Researcher: The target is a bacteriocin immunity protein: MKNNKFFNKILELTETALATPEIKKDKNLCEILEKVKDSAAKGEFYYDYKKEFQPAISGFTIRNGFSTPKVLLELLAEVKTPKAWSGL

The starting nanobody, numbered sequentially along its chain, is: EVQLVESGGGLVQPGGSLTLSCAASGFTDDDDPTAWYRQAPGKKRELVAGILFYDELYYDDSVKGRFTISRDNAKNSVYLQMNSLRAEDTAVYYCARTSYDGSEWSKIVWGQGTLVTVSS

This is the structural model for those sequences.
Amino acid sequence: MKNNKFFNKILELTETALATPEIKKDKNLCEILEKVKDSAAKGEFYYDYKKEFQPAISGFTIRNGFSTPKVLLELLAEVKTPKAWSGL
Amino acid sequence: EVQLVESGGGLVQPGGSLTLSCAASGFTDDDDPTAWYRQAPGKKRELVAGILFYDELYYDDSVKGRFTISRDNAKNSVYLQMNSLRAEDTAVYYCARTSYDGSEWSKIVWGQGTLVTVSS
């Protein structure tokens, strides 16, 4: 049960993000969010080995008037780049 | 409460250089994305360069190789080093920074702008 709350949190955040109209328009960001959601649905940690998640959020921010919805910031804090942040 | 103050604009000849500064106060997160925008007369404001999440750098194609954005958190400042200036770089330059205040979306804070004129 220790990780069940974590994965449920990620599922909730990704579902909220994917329902957001401005995010739905961003195909690249949506593809990455689906990967994060799918991993959480399997009870697996998402490791962003390609370092693609943060740049996708940055790209969205640039295109969306330099404004970012809270749900993406929360996801960014929860999704980690292996070796760079966790000492992998 | 939160405030951005630009400085360093002026008149410069083509091929010259300027350094713009953006001093921030009242912000609580050193990692907030920060950008330089510019607006020439009769044109819309456009993004020139930015420091995004985790210090990812962005440059508009028209300034790549000539402009460098940097951050000095000890001074609460972001800089734009502008080299090899051209007449087309003439504009009012605005510093912009996001700020999270607990709402659903981050908000953007603007400075008042600093004028850069590139002319013979």

Modeller: All structures and outcomes here are computed predictions about the binding interface, not measurements.

Researcher: In the binder's CDR3, W105 lies against target E22, F60, S67, T68 and P69, and S106 hydrogen-bonds to target S67 and T68. Is predicted binding up, down or flat after W105S/S106M?

Modeller: Down, by a lot. No reliable bound arrangement emerges. Serine probably cannot cover the tryptophan's broad patch, though either substitution could contribute.

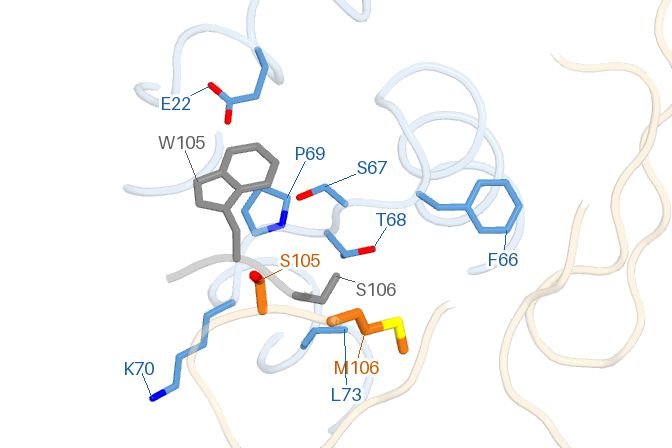
W105S/S106M near target E22 and F66 to K70, with old side chains gray, new ones orange and target residues blue. Dashes in these pictures mark polar contacts in a single prediction; some don't hold up in repeat predictions, and the text doesn't count them.

Researcher: Say we engineer T98L/S106E into CDR3, where T98 touches target F66 and S106 bonds to the adjoining loop residues. Is the prediction a gain, a loss or no real change?

Modeller: A large loss. The binder cannot be placed with confidence, so any reason is tentative, but leucine may crowd F66.

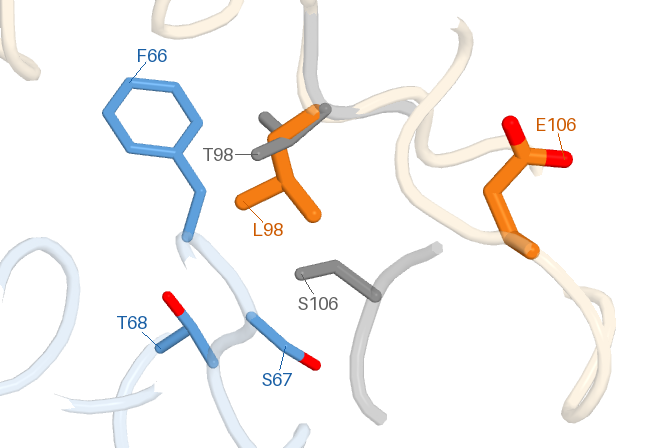
T98L/S106E laid onto the earlier pose, beside target F66, S67 and T68.

Researcher: T98S/Y100Q changes that same neighbour of F66, plus a CDR3 tyrosine resting on target K70 and L73. Can this mutant out-bind the starting design?

Modeller: Yes, it is predicted to, and it becomes the current lead. S98 still touches F66 and adds a hydrogen bond to its backbone, while Q100 keeps only L73. The smaller serine may fit the target loop more closely, but the substitutions cannot be credited separately.

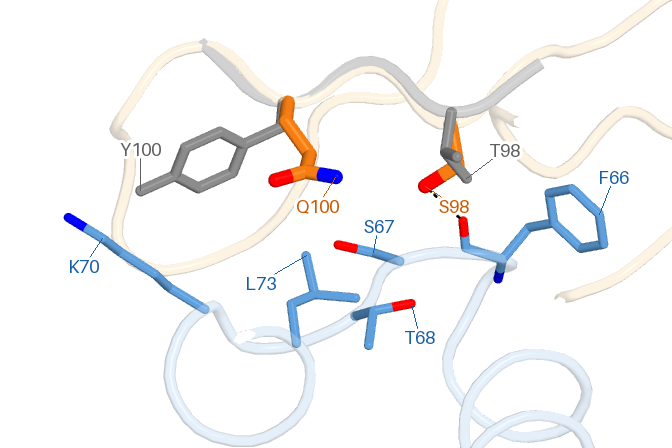
T98S/Y100Q with target F66, K70 and L73.

Researcher: A35 in CDR1 contacts target F66, and Y54 in CDR2 contacts target Q54 and L76. What would you expect A35I/Y54R to do to binding?

Modeller: Probably weaken it greatly. Both keep those contacts, and R54 adds hydrogen bonds to target T81 and the backbone of L76 and V79. Binder F53 gains target T61, but binder Y58 loses target I62. The bulkier isoleucine may shift how the binder sits.

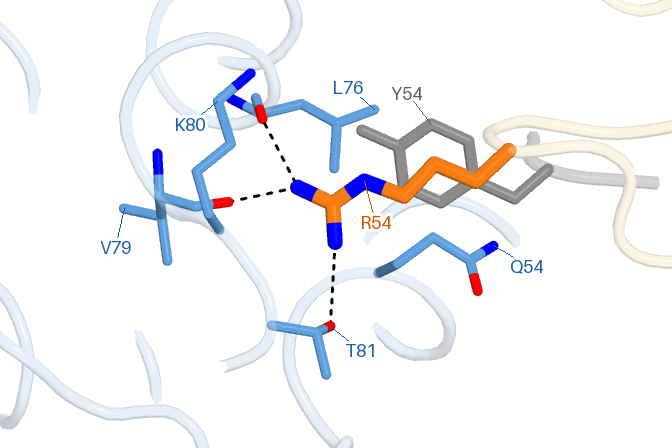
Y54R with target Q54, L76, V79 and T81.

Researcher: T34 in CDR1 only grazes target F66, and K107 in CDR3 has no consistent target contact. Is T34M/K107R a poorer binder than the current lead?

Modeller: No, it is a better one in the predictions, and both substitutions carry forward. Their own contacts are unchanged, but binder Q100 and G102 gain backbone hydrogen bonds to target K70. The effect may be indirect, through the shape of CDR3.

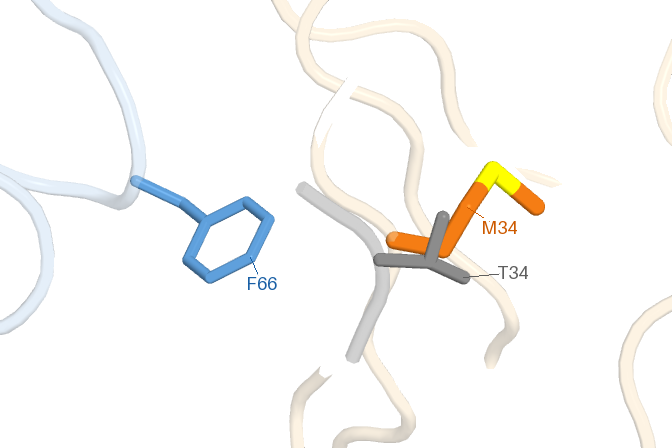
T34M beside target F66.

Researcher: E56 in CDR2 hydrogen-bonds to target Q54 and S58, and binder S98 to the backbone of F66. Does E56D/S98V retain, exceed or fall short of the lead's predicted binding?

Modeller: It falls far short. The shorter aspartate reaches only Q54, and valine touches F66 without bonding to it. Losing the serine hydroxyl is a plausible cause, although this pair does not isolate it.

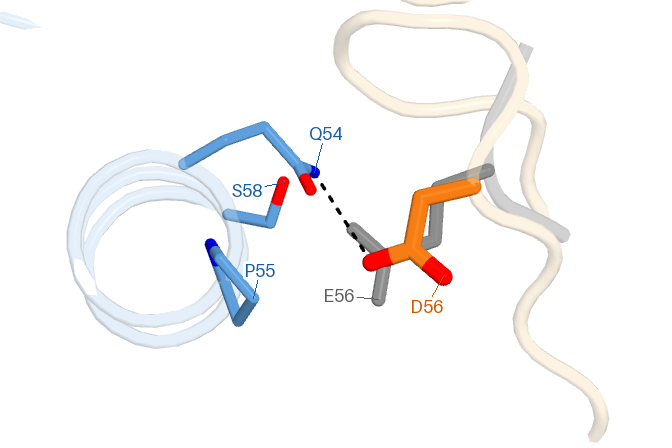
E56D with target Q54, P55 and S58.

Researcher: P33 in CDR1 sits against target F66, and L52 in CDR2 against target S58, I62 and F66. Up, down or flat after P33M/L52I?

Modeller: Predicted binding is sharply down, with no trustworthy placement of the binder. Proline's rigidity or leucine's shape may matter around F66, since both replacements are still hydrophobic.

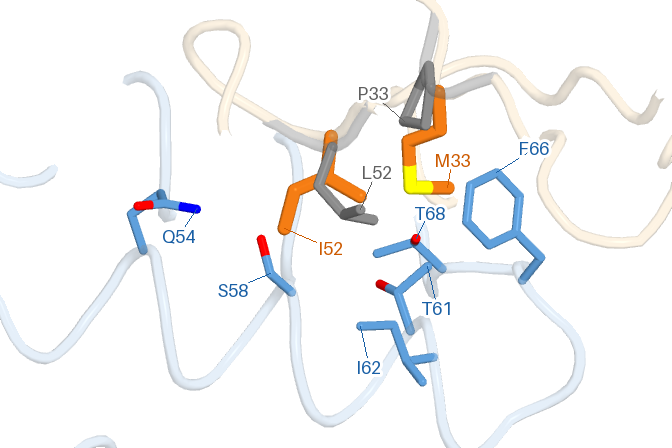
P33M/L52I superimposed on the earlier pose, near target S58, I62 and F66.

Researcher: Say we introduce E56Q/G102R. Binder E56 bonds to target Q54 and S58, and the backbone of G102 in CDR3 bonds to target K70. Gain, loss or no real change?

Modeller: A large predicted loss. Q56 keeps both partners, but R102 makes no lasting contact, and binder Q100 also loses its bond to K70. Glycine may allow a turn that arginine disfavors, and a positive charge near lysine could be unwelcome. Removing the charge at 56 may also contribute.

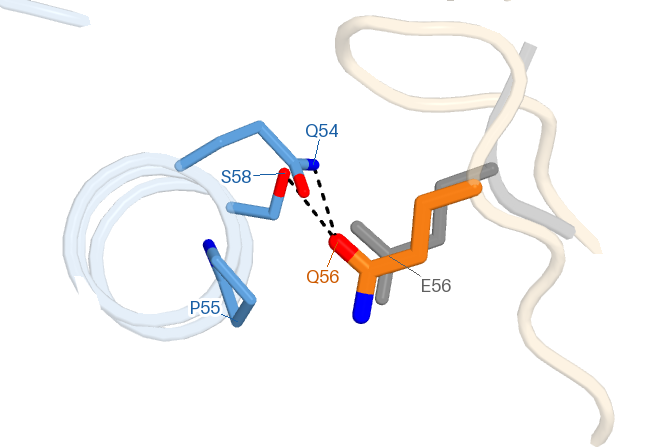
E56Q with target Q54, P55 and S58.

Researcher: In CDR2, L52 and Y58 both meet target I62, with L52 also touching S58 and F66. Can L52Y/Y58G out-bind the current lead?

Modeller: No, it is predicted to fall far short, and its position on the target is uncertain. Tyrosine may be too large at 52, while glycine removes a side chain covering I62.

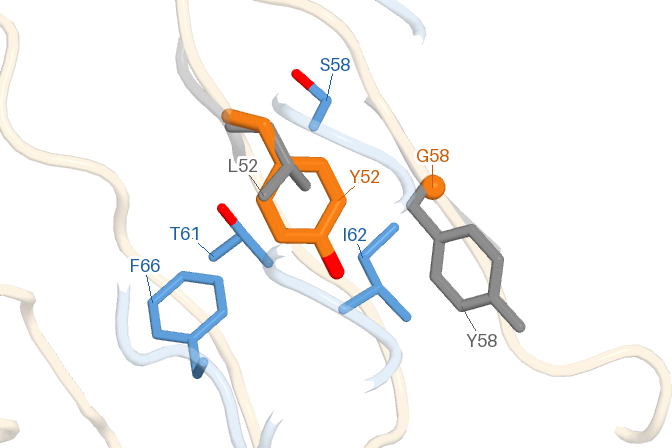
L52Y/Y58G with target S58, T61, I62 and F66.

Researcher: F53 in CDR2 nestles among target Q54, I57, S58, T68, L73 and L76, while binder S106 bonds to S67 and T68. What should F53Y/S106Y do to binding?

Modeller: Probably nothing, by the predictions, so the lead stays. Y53 adds hydrogen bonds to target T61 and T68. Y106 keeps the backbone pairing with T68 and touches K70 and L73, but loses serine's other bonds, and binder Q100 and G102 lose theirs to K70. Gains and losses may cancel.

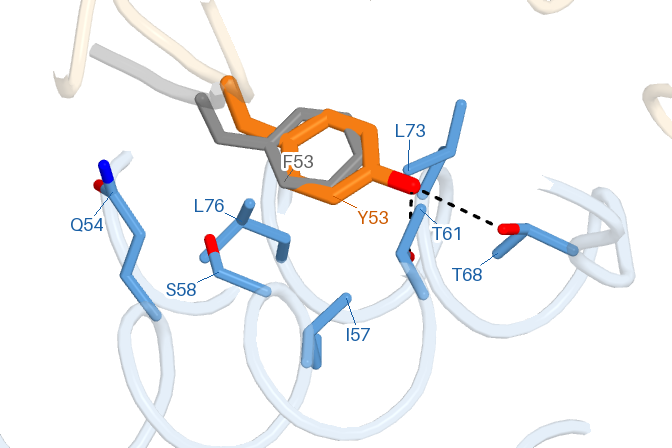
F53Y among target Q54, I57, T61, T68, L73 and L76.

Researcher: E104 in CDR3 pairs backbone to backbone with target K70. Is the E104P mutant a poorer binder than the lead?

Modeller: Yes, far poorer as modelled. The pairing survives, but binder Q100 and G102 lose their bonds to K70, and S98 no longer rests against target F66. Proline's constrained backbone probably distorts the surrounding loop.

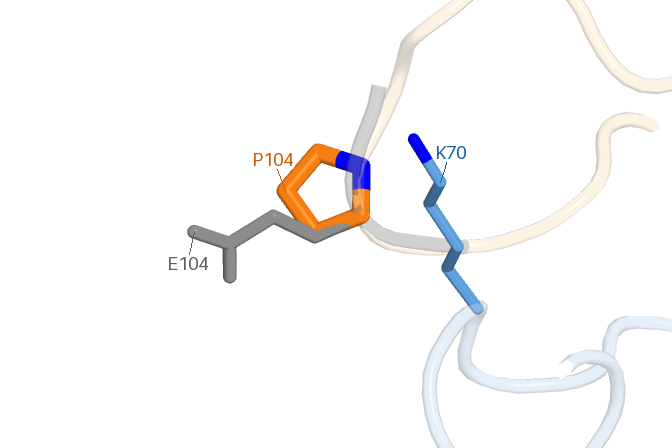
E104P beside target K70.

Researcher: Binder Y54 leans on target Q54 and L76. Does Y54V retain, exceed or fall short of the lead's binding?

Modeller: It is predicted to retain it, and the lead is unchanged. Valine keeps Q54 and gives up L76, suggesting that the aromatic ring contributes little here.

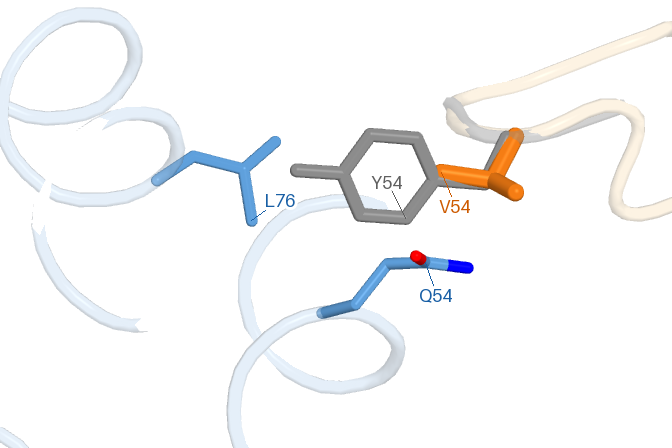
Y54V with target Q54 and L76.

Researcher: A35Y/Y54G replaces that same tyrosine and the CDR1 alanine against target F66. Is computed binding up, down or flat?

Modeller: Far down. G54 hardly reaches target Q54. Y35 and framework L47 touch F66, but binder P33 and L52 lose it, and L47 leaves target I62. As with A35I, bulk at 35 may disturb the fit, though both mutants also change 54.

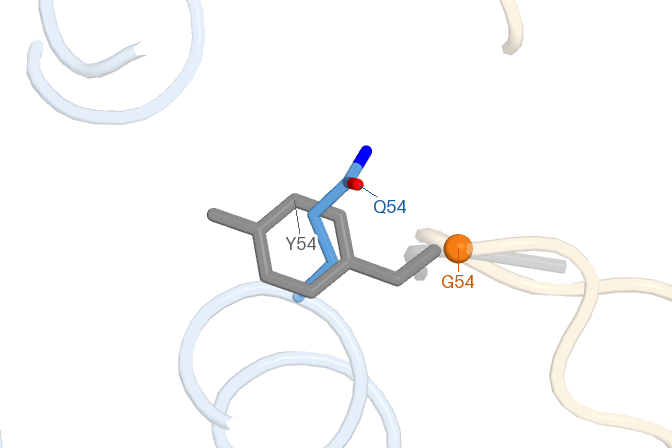
Y54G near target Q54, with the old binder laid onto the new pose.

Researcher: Say we make S106T alone, at the CDR3 serine bonded to target S67 and T68. Gain, loss or no real change?

Modeller: A predicted gain, making this the current lead. Threonine keeps all of serine's hydrogen bonds and also presses against T68, probably through its extra methyl group. Elsewhere, binder E56 gains packing against target Q54, and I108 loses touch with target F66.

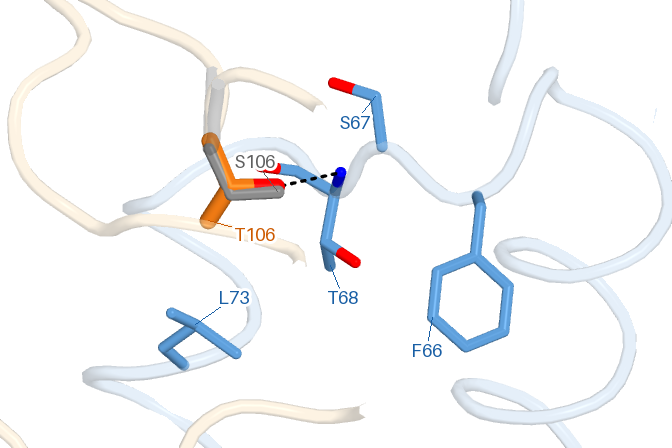
S106T with target F66, S67, T68 and L73.

Researcher: Binder E104 still pairs with the backbone of target K70. Can E104P, made in this background, out-bind the current lead?

Modeller: No, its predicted binding falls short. Proline keeps the pairing and binder I108 regains F66, but Q100 and G102 again lose their bonds to K70. The repetition supports an effect on loop shape.

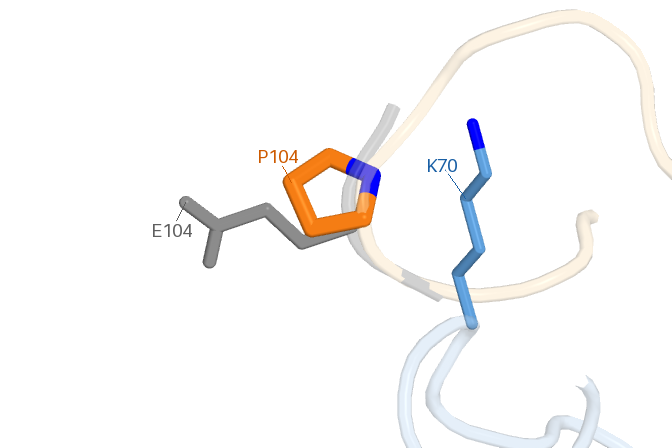
E104P next to target K70.

Researcher: Binder M34 just brushes target F66, while E56 bonds to target Q54 and S58. What would you expect of binding with M34D/E56D?

Modeller: Probably no change, so neither is kept. D34 stays peripheral, D56 holds Q54 but loses S58, and binder I108 regains F66. This suggests that S98V was the larger problem in E56D/S98V, although the backgrounds differ.

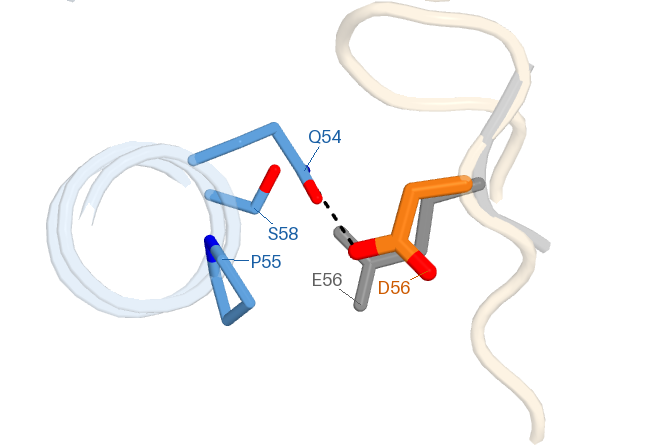
E56D beside target Q54, P55 and S58.

Researcher: Which design ranks highest overall?

Modeller: The one carrying T34M/T98S/Y100Q/S106T/K107R, predicted to bind far better than the start: EVQLVESGGGLVQPGGSLTLSCAASGFTDDDDPMAWYRQAPGKKRELVAGILFYDELYYDDSVKGRFTISRDNAKNSVYLQMNSLRAEDTAVYYCARSSQDGSEWTRIVWGQGTLVTVSS

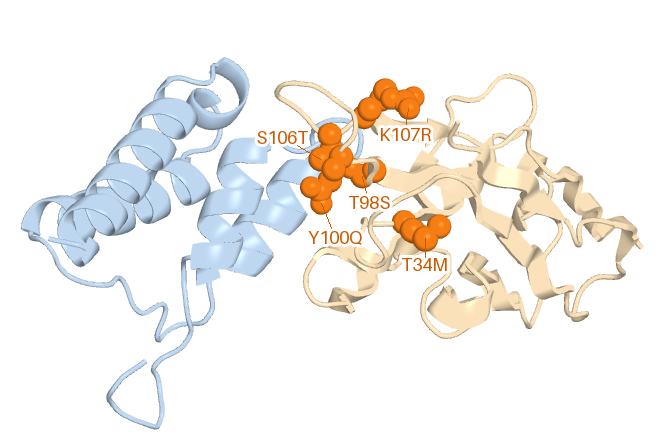
The whole final complex, with the target pale blue, the binder pale orange and side chains that differ from the start as orange spheres.

Researcher: What does this target want from a binder?

Modeller: The predictions favor a close fit around target F66 and I62, supplied by binder P33, A35, L47, L52 and Y58, with a small hydroxyl-bearing residue at 98. Aromatics at binder 53 and 105 cover broad patches. Most of these preferences are inferred from paired substitutions, whereas threonine at 106, which both bonds to and packs against target T68, helps on its own.

They also favor a CDR3 that presents the backbone of 100, 102 and 104 to target K70. Binder 54 tolerates valine, and 56 can use either acidic residue to reach target Q54. They argue against extra bulk at 35, 52 or 98, stripping the large side chains from 58 or 105, replacing P33 or G102, and putting proline at 104.